# Fitting a minibinder to an Smr domain

The binder covers a mostly helical surface of an Smr domain-containing protein from Actinomycetes, where an exposed phenylalanine, a leucine and two alanines lie among several arginines and a histidine. Every structure and binding effect described here comes from computed models of the complex, and none is measured.

The target sequence, possibly one domain of the full protein: MTLTLDLHPLFRSDRDIDRAVREIIFRAAATKADRVEIISGKGSGKLRTRVLATLRQPHLKRLYRSFEADPSNQGRIVVHFG

The starting binder, 83 residues long: SEDELFKVMGEGSDVMEEDLTEEEKKKLAGMSPEEAIVALFKIALKILKKVGREELAERLEKAIKEYEEDREMTLSVLWAASQ

Modelled complex:
Amino acid sequence: MTLTLDLHPLFRSDRDIDRAVREIIFRAAATKADRVEIISGKGSGKLRTRVLATLRQPHLKRLYRSFEADPSNQGRIVVHFG
Amino acid sequence: SEDELFKVMGEGSDVMEEDLTEEEKKKLAGMSPEEAIVALFKIALKILKKVGREELAERLEKAIKEYEEDREMTLSVLWAASQ
């Protein structure tokens, strides 16, 4: 099962982005999802960089197996749980 | 409800942005992600109370209790169905 967080249409502070990412990671771990897709959209890469920084927080890193930040698709990050 | 739990933890777990203590790391190391979720929520609850964010701590404590009760209900139903 794949959960999706679409950040693309949102004008949000860094704090709101962090909250949304933390929320979806906790939900995915609790519901035994296979993966989470985080859609950051095209842009300067600032949103993507923020998402990556959030994913590296220790209390989140222990909940997922790995993530893919494909350079050829900078609008999407895939986090694998299973 | 689960939605409230995840929203409150999304908001409250910023108090855990610093590294976990070595004792907390050891406790969590042997847990699956599902087991670790509740332990992490309870660590966040302790920190929220310590730093004086009492309203958020009360919301989190209630949400954890409801989550644990729903989980126990589900396990009891599955156990009964297997008899």

The binder's first helix runs along target Arg19, Arg22, Phe26 and Arg27, while its third helix meets target Phe26, Ala29 and Leu63. All mutations are in the binder, and each variant is built from and compared with the running best, initially this starting design.

## Around target Phe26 and Leu63

What follows from changing proline 33 to alanine and leucine 40 to arginine? Both sit in helix 3, where Pro33 grazes target Arg62 and Leu63, and Leu40 rests against that same leucine. The pair is computed to be unfavorable. No reliable binding pose emerges, perhaps because arginine brings a charge into a nonpolar contact.

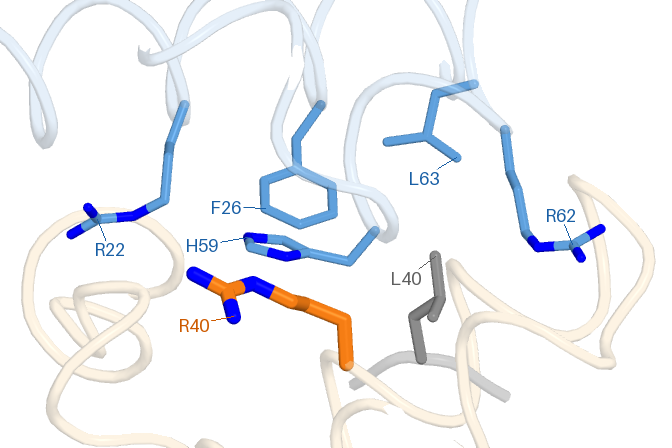
Leucine 40 to arginine, with the old side chain gray, the new one orange, and target residues including Phe26, His59 and Leu63 blue. Dashes in these pictures mark polar contacts in a single prediction; the description keeps to bonds found in a majority of the models.

Methionine 9 in helix 1 lies against target Phe26, and alanine 36 in helix 3 skims target Arg62 and Leu63. How does methionine 9 to tyrosine fare alongside alanine 36 to aspartate? The predicted effect is negative, and the binder's placement becomes uncertain. A rigid ring may fit less easily than flexible methionine, or aspartate may be costly to bury.

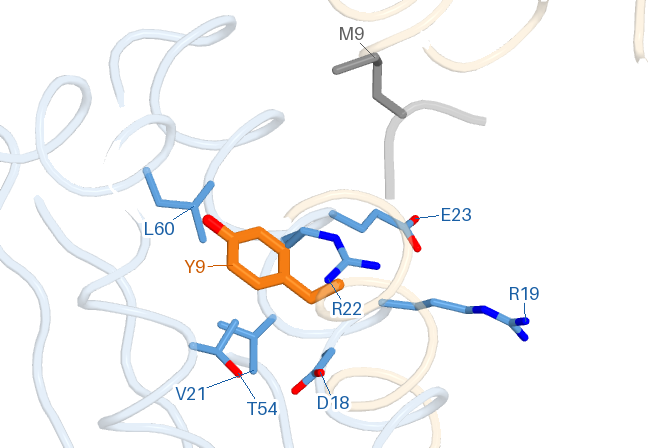
Methionine 9 to tyrosine, overlaid on the earlier pose near target Arg19, Arg22 and Glu23.

## The target's arginines and the neighboring ring

What if two side chains are shortened, glutamate 11 to aspartate and leucine 28 to valine? Glu11 in helix 1 forms a salt bridge with target Arg19, and Leu28 in helix 2 makes a backbone hydrogen bond to target Arg62. This variant is predicted to be damaging. It has no dependable pose, though aspartate's shorter reach could plausibly weaken the bridge.

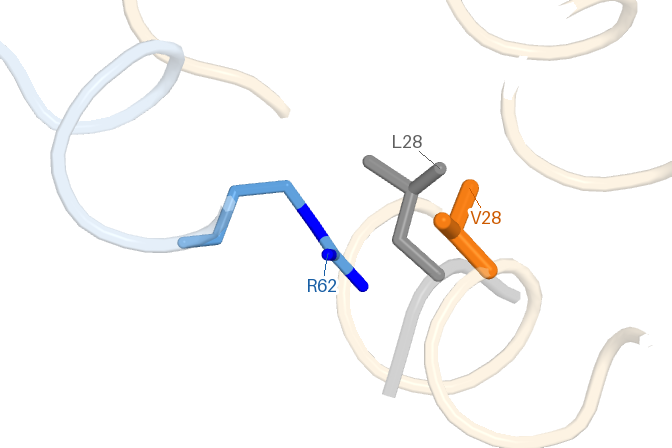
Leucine 28 to valine, overlaid on the earlier pose beside target Arg62.

Glycine 10 in helix 1 makes a backbone hydrogen bond to target Arg22, while glutamate 34 in helix 3 just reaches target Lys32. What do glycine 10 to arginine and glutamate 34 to leucine do? Together they are computed to be unfavorable, leaving the complex poorly defined. A long, positive side chain may crowd and repel the target's arginines.

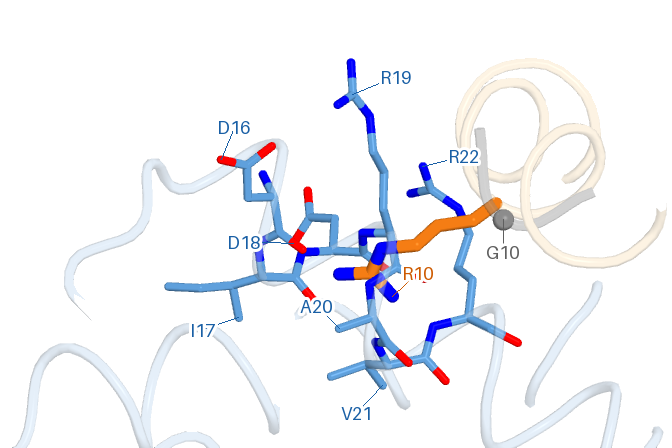
Glycine 10 to arginine, overlaid on the earlier pose near target Asp18, Arg19 and Arg22.

What about glutamate 11 to arginine alone, reversing the charge that pairs with target Arg19? The predicted effect is negative. No clear pose remains, and trading attraction for repulsion is a likely cause.

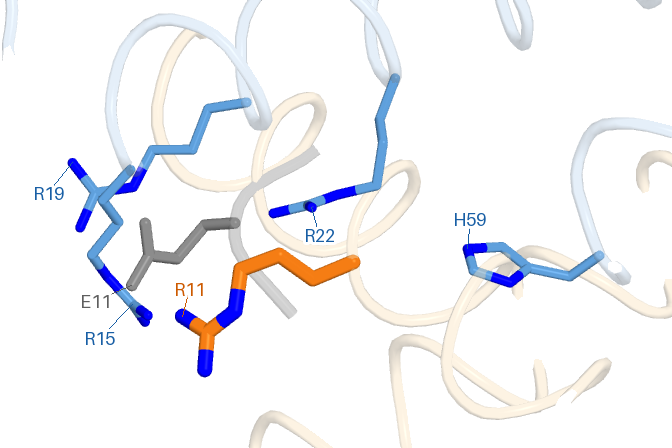
Glutamate 11 to arginine, overlaid on the earlier pose near target Arg15, Arg19 and Arg22.

Aspartate 3 in helix 1 forms a salt bridge with target Arg27, and phenylalanine 41 in helix 3 leans on target Phe26. How does the interface take aspartate 3 to asparagine with phenylalanine 41 to tyrosine? The combination is predicted to be damaging, and the binder cannot be placed with confidence. Either the lost charge or a hydroxyl in nonpolar surroundings could be responsible.

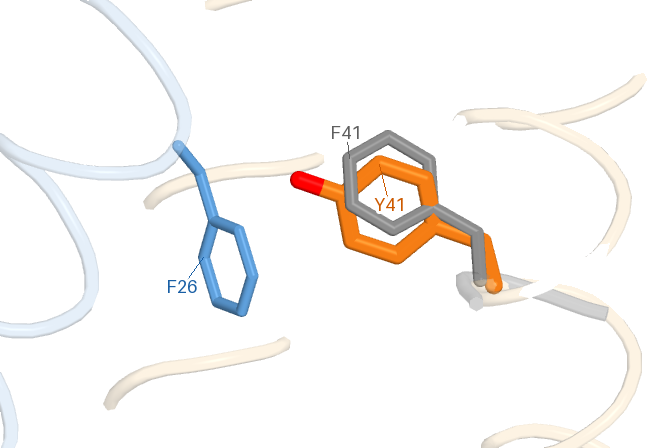
Phenylalanine 41 to tyrosine, overlaid on the earlier pose beside target Phe26.

What if phenylalanine 41 to tyrosine comes instead with phenylalanine 6 to lysine? Both original rings touch target Phe26, and Phe6, in helix 1, also covers target Arg27 and Ala30. This pairing is computed to be unfavorable and yields no convincing pose. Lysine probably suits neither the nonpolar patch nor the nearby arginine, although the tyrosine may contribute.

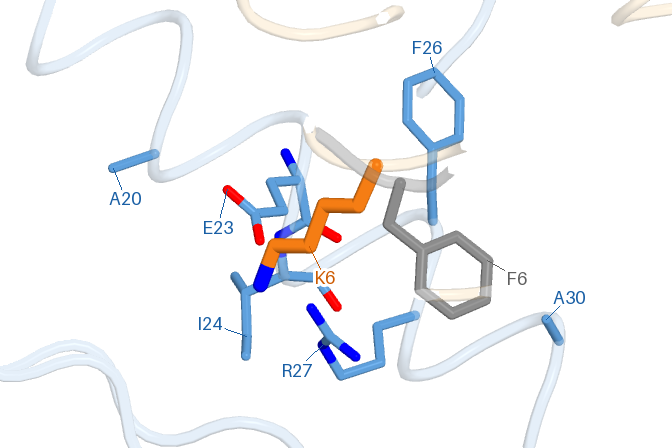
Phenylalanine 6 to lysine, overlaid on the earlier pose near target Phe26, Arg27 and Ala30.

## The surface at target Ala29 and Ala30

Serine 32 sits in a loop without a lasting target contact, while isoleucine 37 in helix 3 presses on target Ala29 and Leu63. What comes of serine 32 to threonine plus isoleucine 37 to alanine? The predicted effect is strongly positive, and both mutations enter the running best.

Binder Ala37 and Glu34 now rest on target Ala30, and binder Pro33 settles against target Ala29. Thr32 remains without a steady partner. The smaller side chain at 37 may let helix 3 sit more snugly, though neither mutation is tested alone.

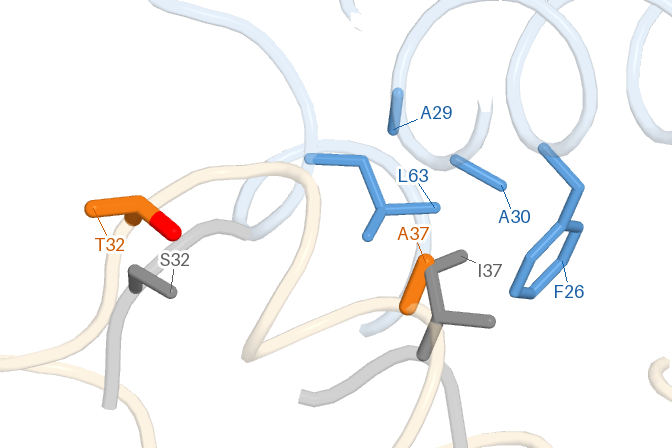
Isoleucine 37 to alanine and serine 32 to threonine, with target Phe26, Ala29, Ala30 and Leu63.

How do phenylalanine 6 to valine and glutamate 34 to leucine affect this arrangement? Phe6 spans target Phe26, Arg27, Ala30 and Thr31, while Glu34 touches target Ala30 and forms a salt bridge with target Lys32. The variant is predicted to be severely damaging. Val6 only brushes target Ala30, Leu34 has no steady contact, and binder Ala37 loses its packing. Valine seems too small to replace the ring, and leucine cannot pair with a charge.

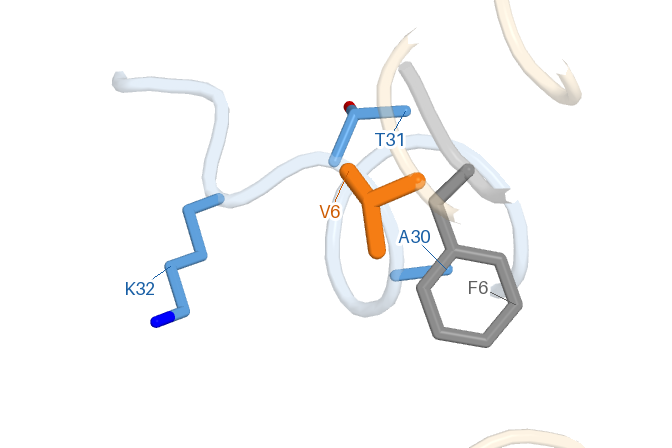
Phenylalanine 6 to valine near target Ala30, Thr31 and Lys32, with the old binder overlaid on the new pose.

## The charged side of helix 1

Aspartate 3 still pairs with target Arg27, and glutamate 11 lies along target Arg19. What happens with aspartate 3 to serine and glutamate 11 to serine? The result is computed to be highly unfavorable, with no trustworthy pose. Removing both acids probably costs attraction to this positive surface.

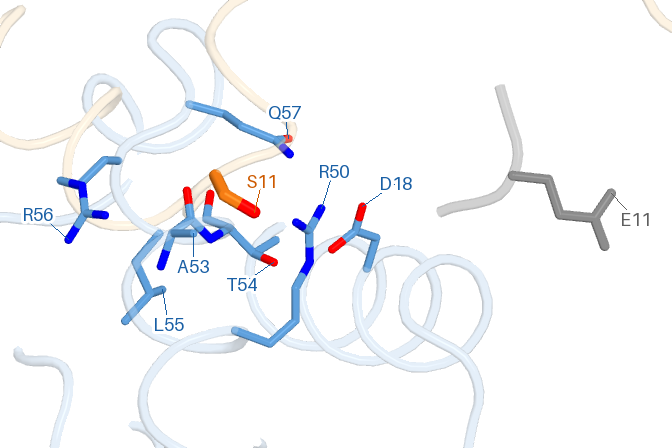
Glutamate 11 to serine, overlaid on the earlier pose with target Asp18, Thr54 and Gln57 among the residues drawn.

Does lysine 7 to arginine matter, given that the lysine only grazes target Glu23? The mutation is predicted to be advantageous and joins the running best. Arg7 touches that glutamate just as lightly, so the contacts do not explain the gain.

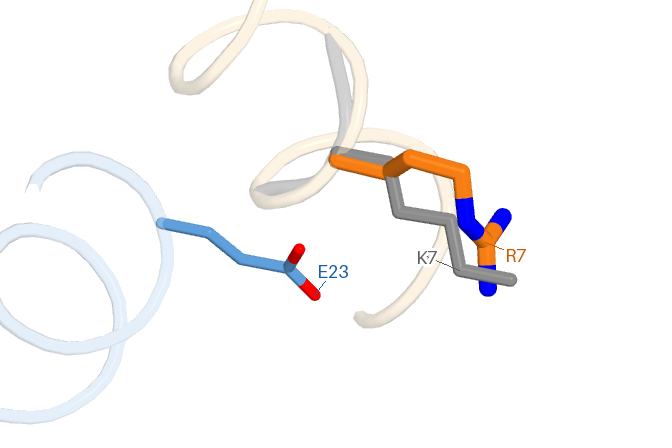
Lysine 7 to arginine beside target Glu23.

## The binder's loops and target Pro58 and His59

Leucine 20, in a loop, lies against target His59, and proline 33 sits on target Ala29. Where do leucine 20 to phenylalanine and proline 33 to aspartate lead? Their predicted effect is strongly negative. The pose becomes uncertain, possibly because the ring is too bulky or the acid faces a nonpolar surface.

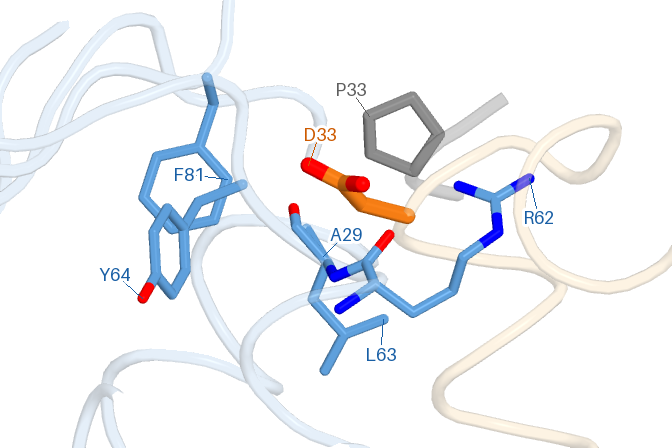
Proline 33 to aspartate, overlaid on the earlier pose near target Ala29, Arg62 and Leu63.

What of two loop mutations, aspartate 19 to glutamate and methionine 31 to glutamine? Asp19 skims target Pro58, and Met31 has no regular target partner. The pair is computed to be unfavorable. Neither new side chain holds a target contact. Binder Glu17 and Pro33 gain packing on target Pro58 and Leu63, respectively, but hydrogen bonds from binder Ser13 to target His59 and binder Glu17 to target Gln57 disappear. Those losses may outweigh both the packing and the relief of a like-charge approach between binder Glu17 and target Asp18.

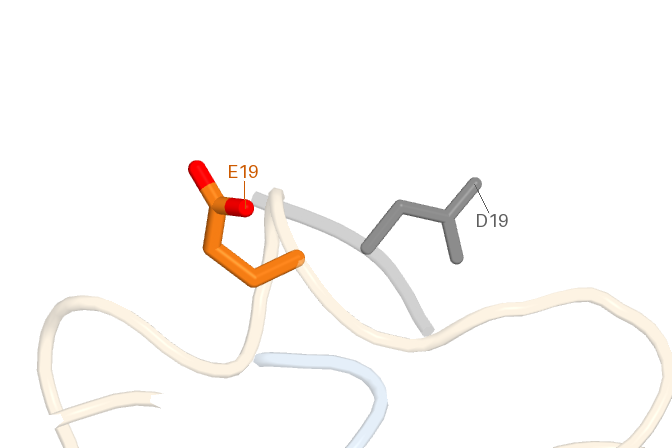
Aspartate 19 to glutamate, with the old binder overlaid on the new pose and no target residue close enough to draw.

Glutamate 2, just before helix 1, lightly touches target Thr31. How does glutamate 2 to phenylalanine fare with aspartate 19 to glycine, beside target Pro58? This variant is computed to be favorable and becomes the running best. Phe2 finds no steady contact, Gly19 still grazes the proline, and binder Leu28 loses its backbone hydrogen bond to target Arg62. These contacts leave the improvement unexplained.

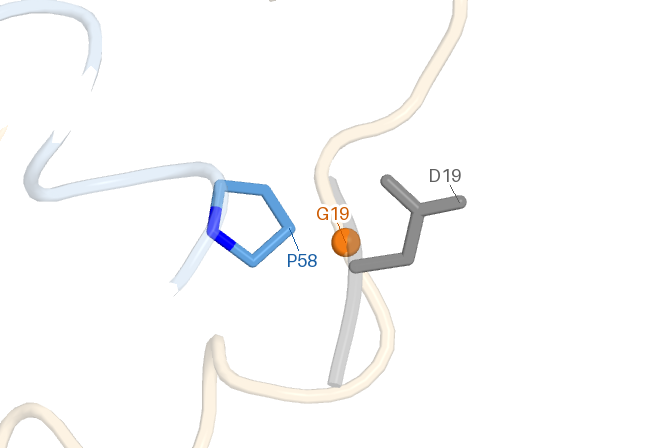
Aspartate 19 to glycine beside target Pro58.

## Along the target helix from Arg22 to Thr31

What if phenylalanine 2 to glutamate, a reversal, accompanies aspartate 14 to phenylalanine? Phe2 has no lasting target contact, and Asp14 in helix 1 just reaches target Arg22. The predicted effect is sharply negative. Glu2 again brushes target Thr31, Phe14 hardly engages the arginine, and binder Met16 gains a backbone hydrogen bond to target His59. Losing an acid near arginine may hurt, but so may the reversal.

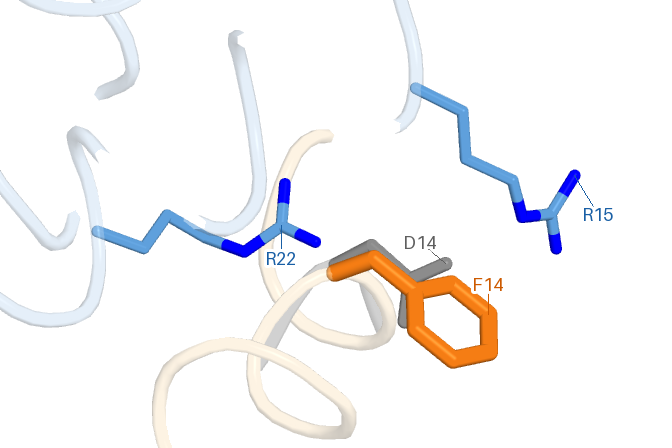
Aspartate 14 to phenylalanine near target Arg15 and Arg22.

Phenylalanine 6 nestles among target Phe26, Arg27, Ala30 and Thr31, while alanine 36 skims target Arg62 and Leu63. What do phenylalanine 6 to tyrosine and alanine 36 to tyrosine bring? They are predicted to be very damaging, and no reliable pose is found. There may be too little room for the hydroxyl at 6 or the whole ring at 36.

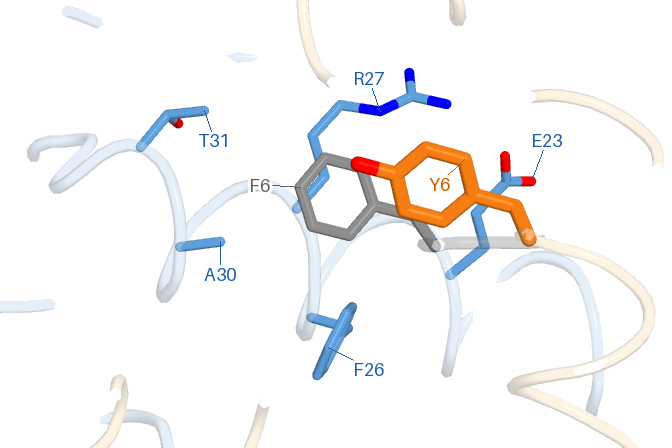
Phenylalanine 6 to tyrosine among target Phe26, Arg27, Ala30 and Thr31.

How does helix 3 respond to glutamate 34 to histidine and alanine 37 to methionine? Both original residues touch target Ala30, and the glutamate also pairs with target Lys32. The variant is computed to be strongly unfavorable, with its placement in doubt. Histidine likely forfeits the salt bridge, while methionine may push the helix away.

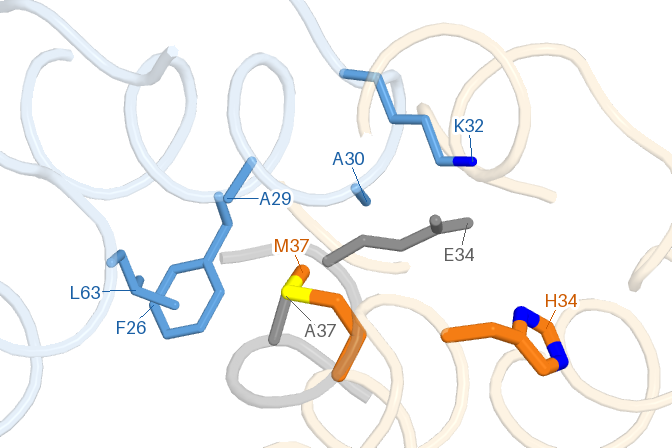
Alanine 37 to methionine and glutamate 34 to histidine, overlaid on the earlier pose near target Ala29, Ala30 and Lys32.

## The whole interface

The best design overall carries glutamate 2 to phenylalanine, lysine 7 to arginine, aspartate 19 to glycine, serine 32 to threonine and isoleucine 37 to alanine. Its interface is modelled with confidence and is predicted to be far better than the starting one.

Its sequence: SFDELFRVMGEGSDVMEEGLTEEEKKKLAGMTPEEAAVALFKIALKILKKVGREELAERLEKAIKEYEEDREMTLSVLWAASQ

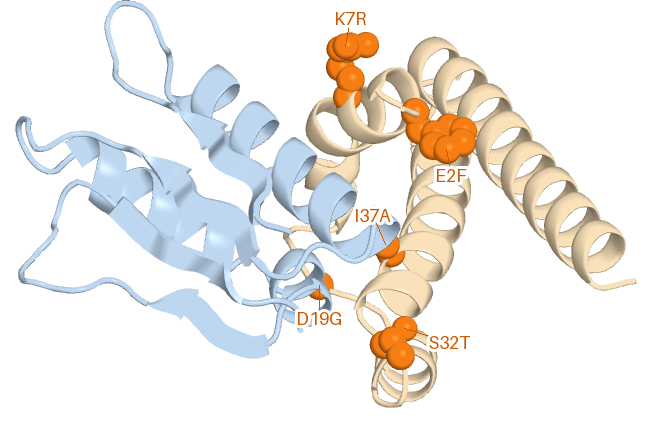
The final complex, with the target pale blue, the binder pale orange and side chains that differ from the start as orange spheres.

The predictions favor a nonpolar center, with binder Phe6, Met9, Leu40 and Phe41 gathered around target Phe26. Beside it they favor a small residue at binder position 37, which joins Pro33 and Glu34 in covering the target's Ala29 and Ala30.

At the rim, they favor acids facing the target's positive charges: binder Asp3 at target Arg27, binder Glu34 at target Lys32, and binder Glu11, although its bridge to target Arg19 does not persist. Binder Ser13 and Glu17 supply hydrogen bonds to target His59 and Gln57. Binder Arg7, and Phe2 together with Gly19, are also preferred, for unclear reasons.

The models argue against adding charge or bulk to the nonpolar center, replacing binder Phe6, enlarging binder Ala36 or Ala37, and facing the target's arginines with positive side chains. Because most mutations come in pairs, the evidence for individual positions is firmest at binder residues 7 and 11.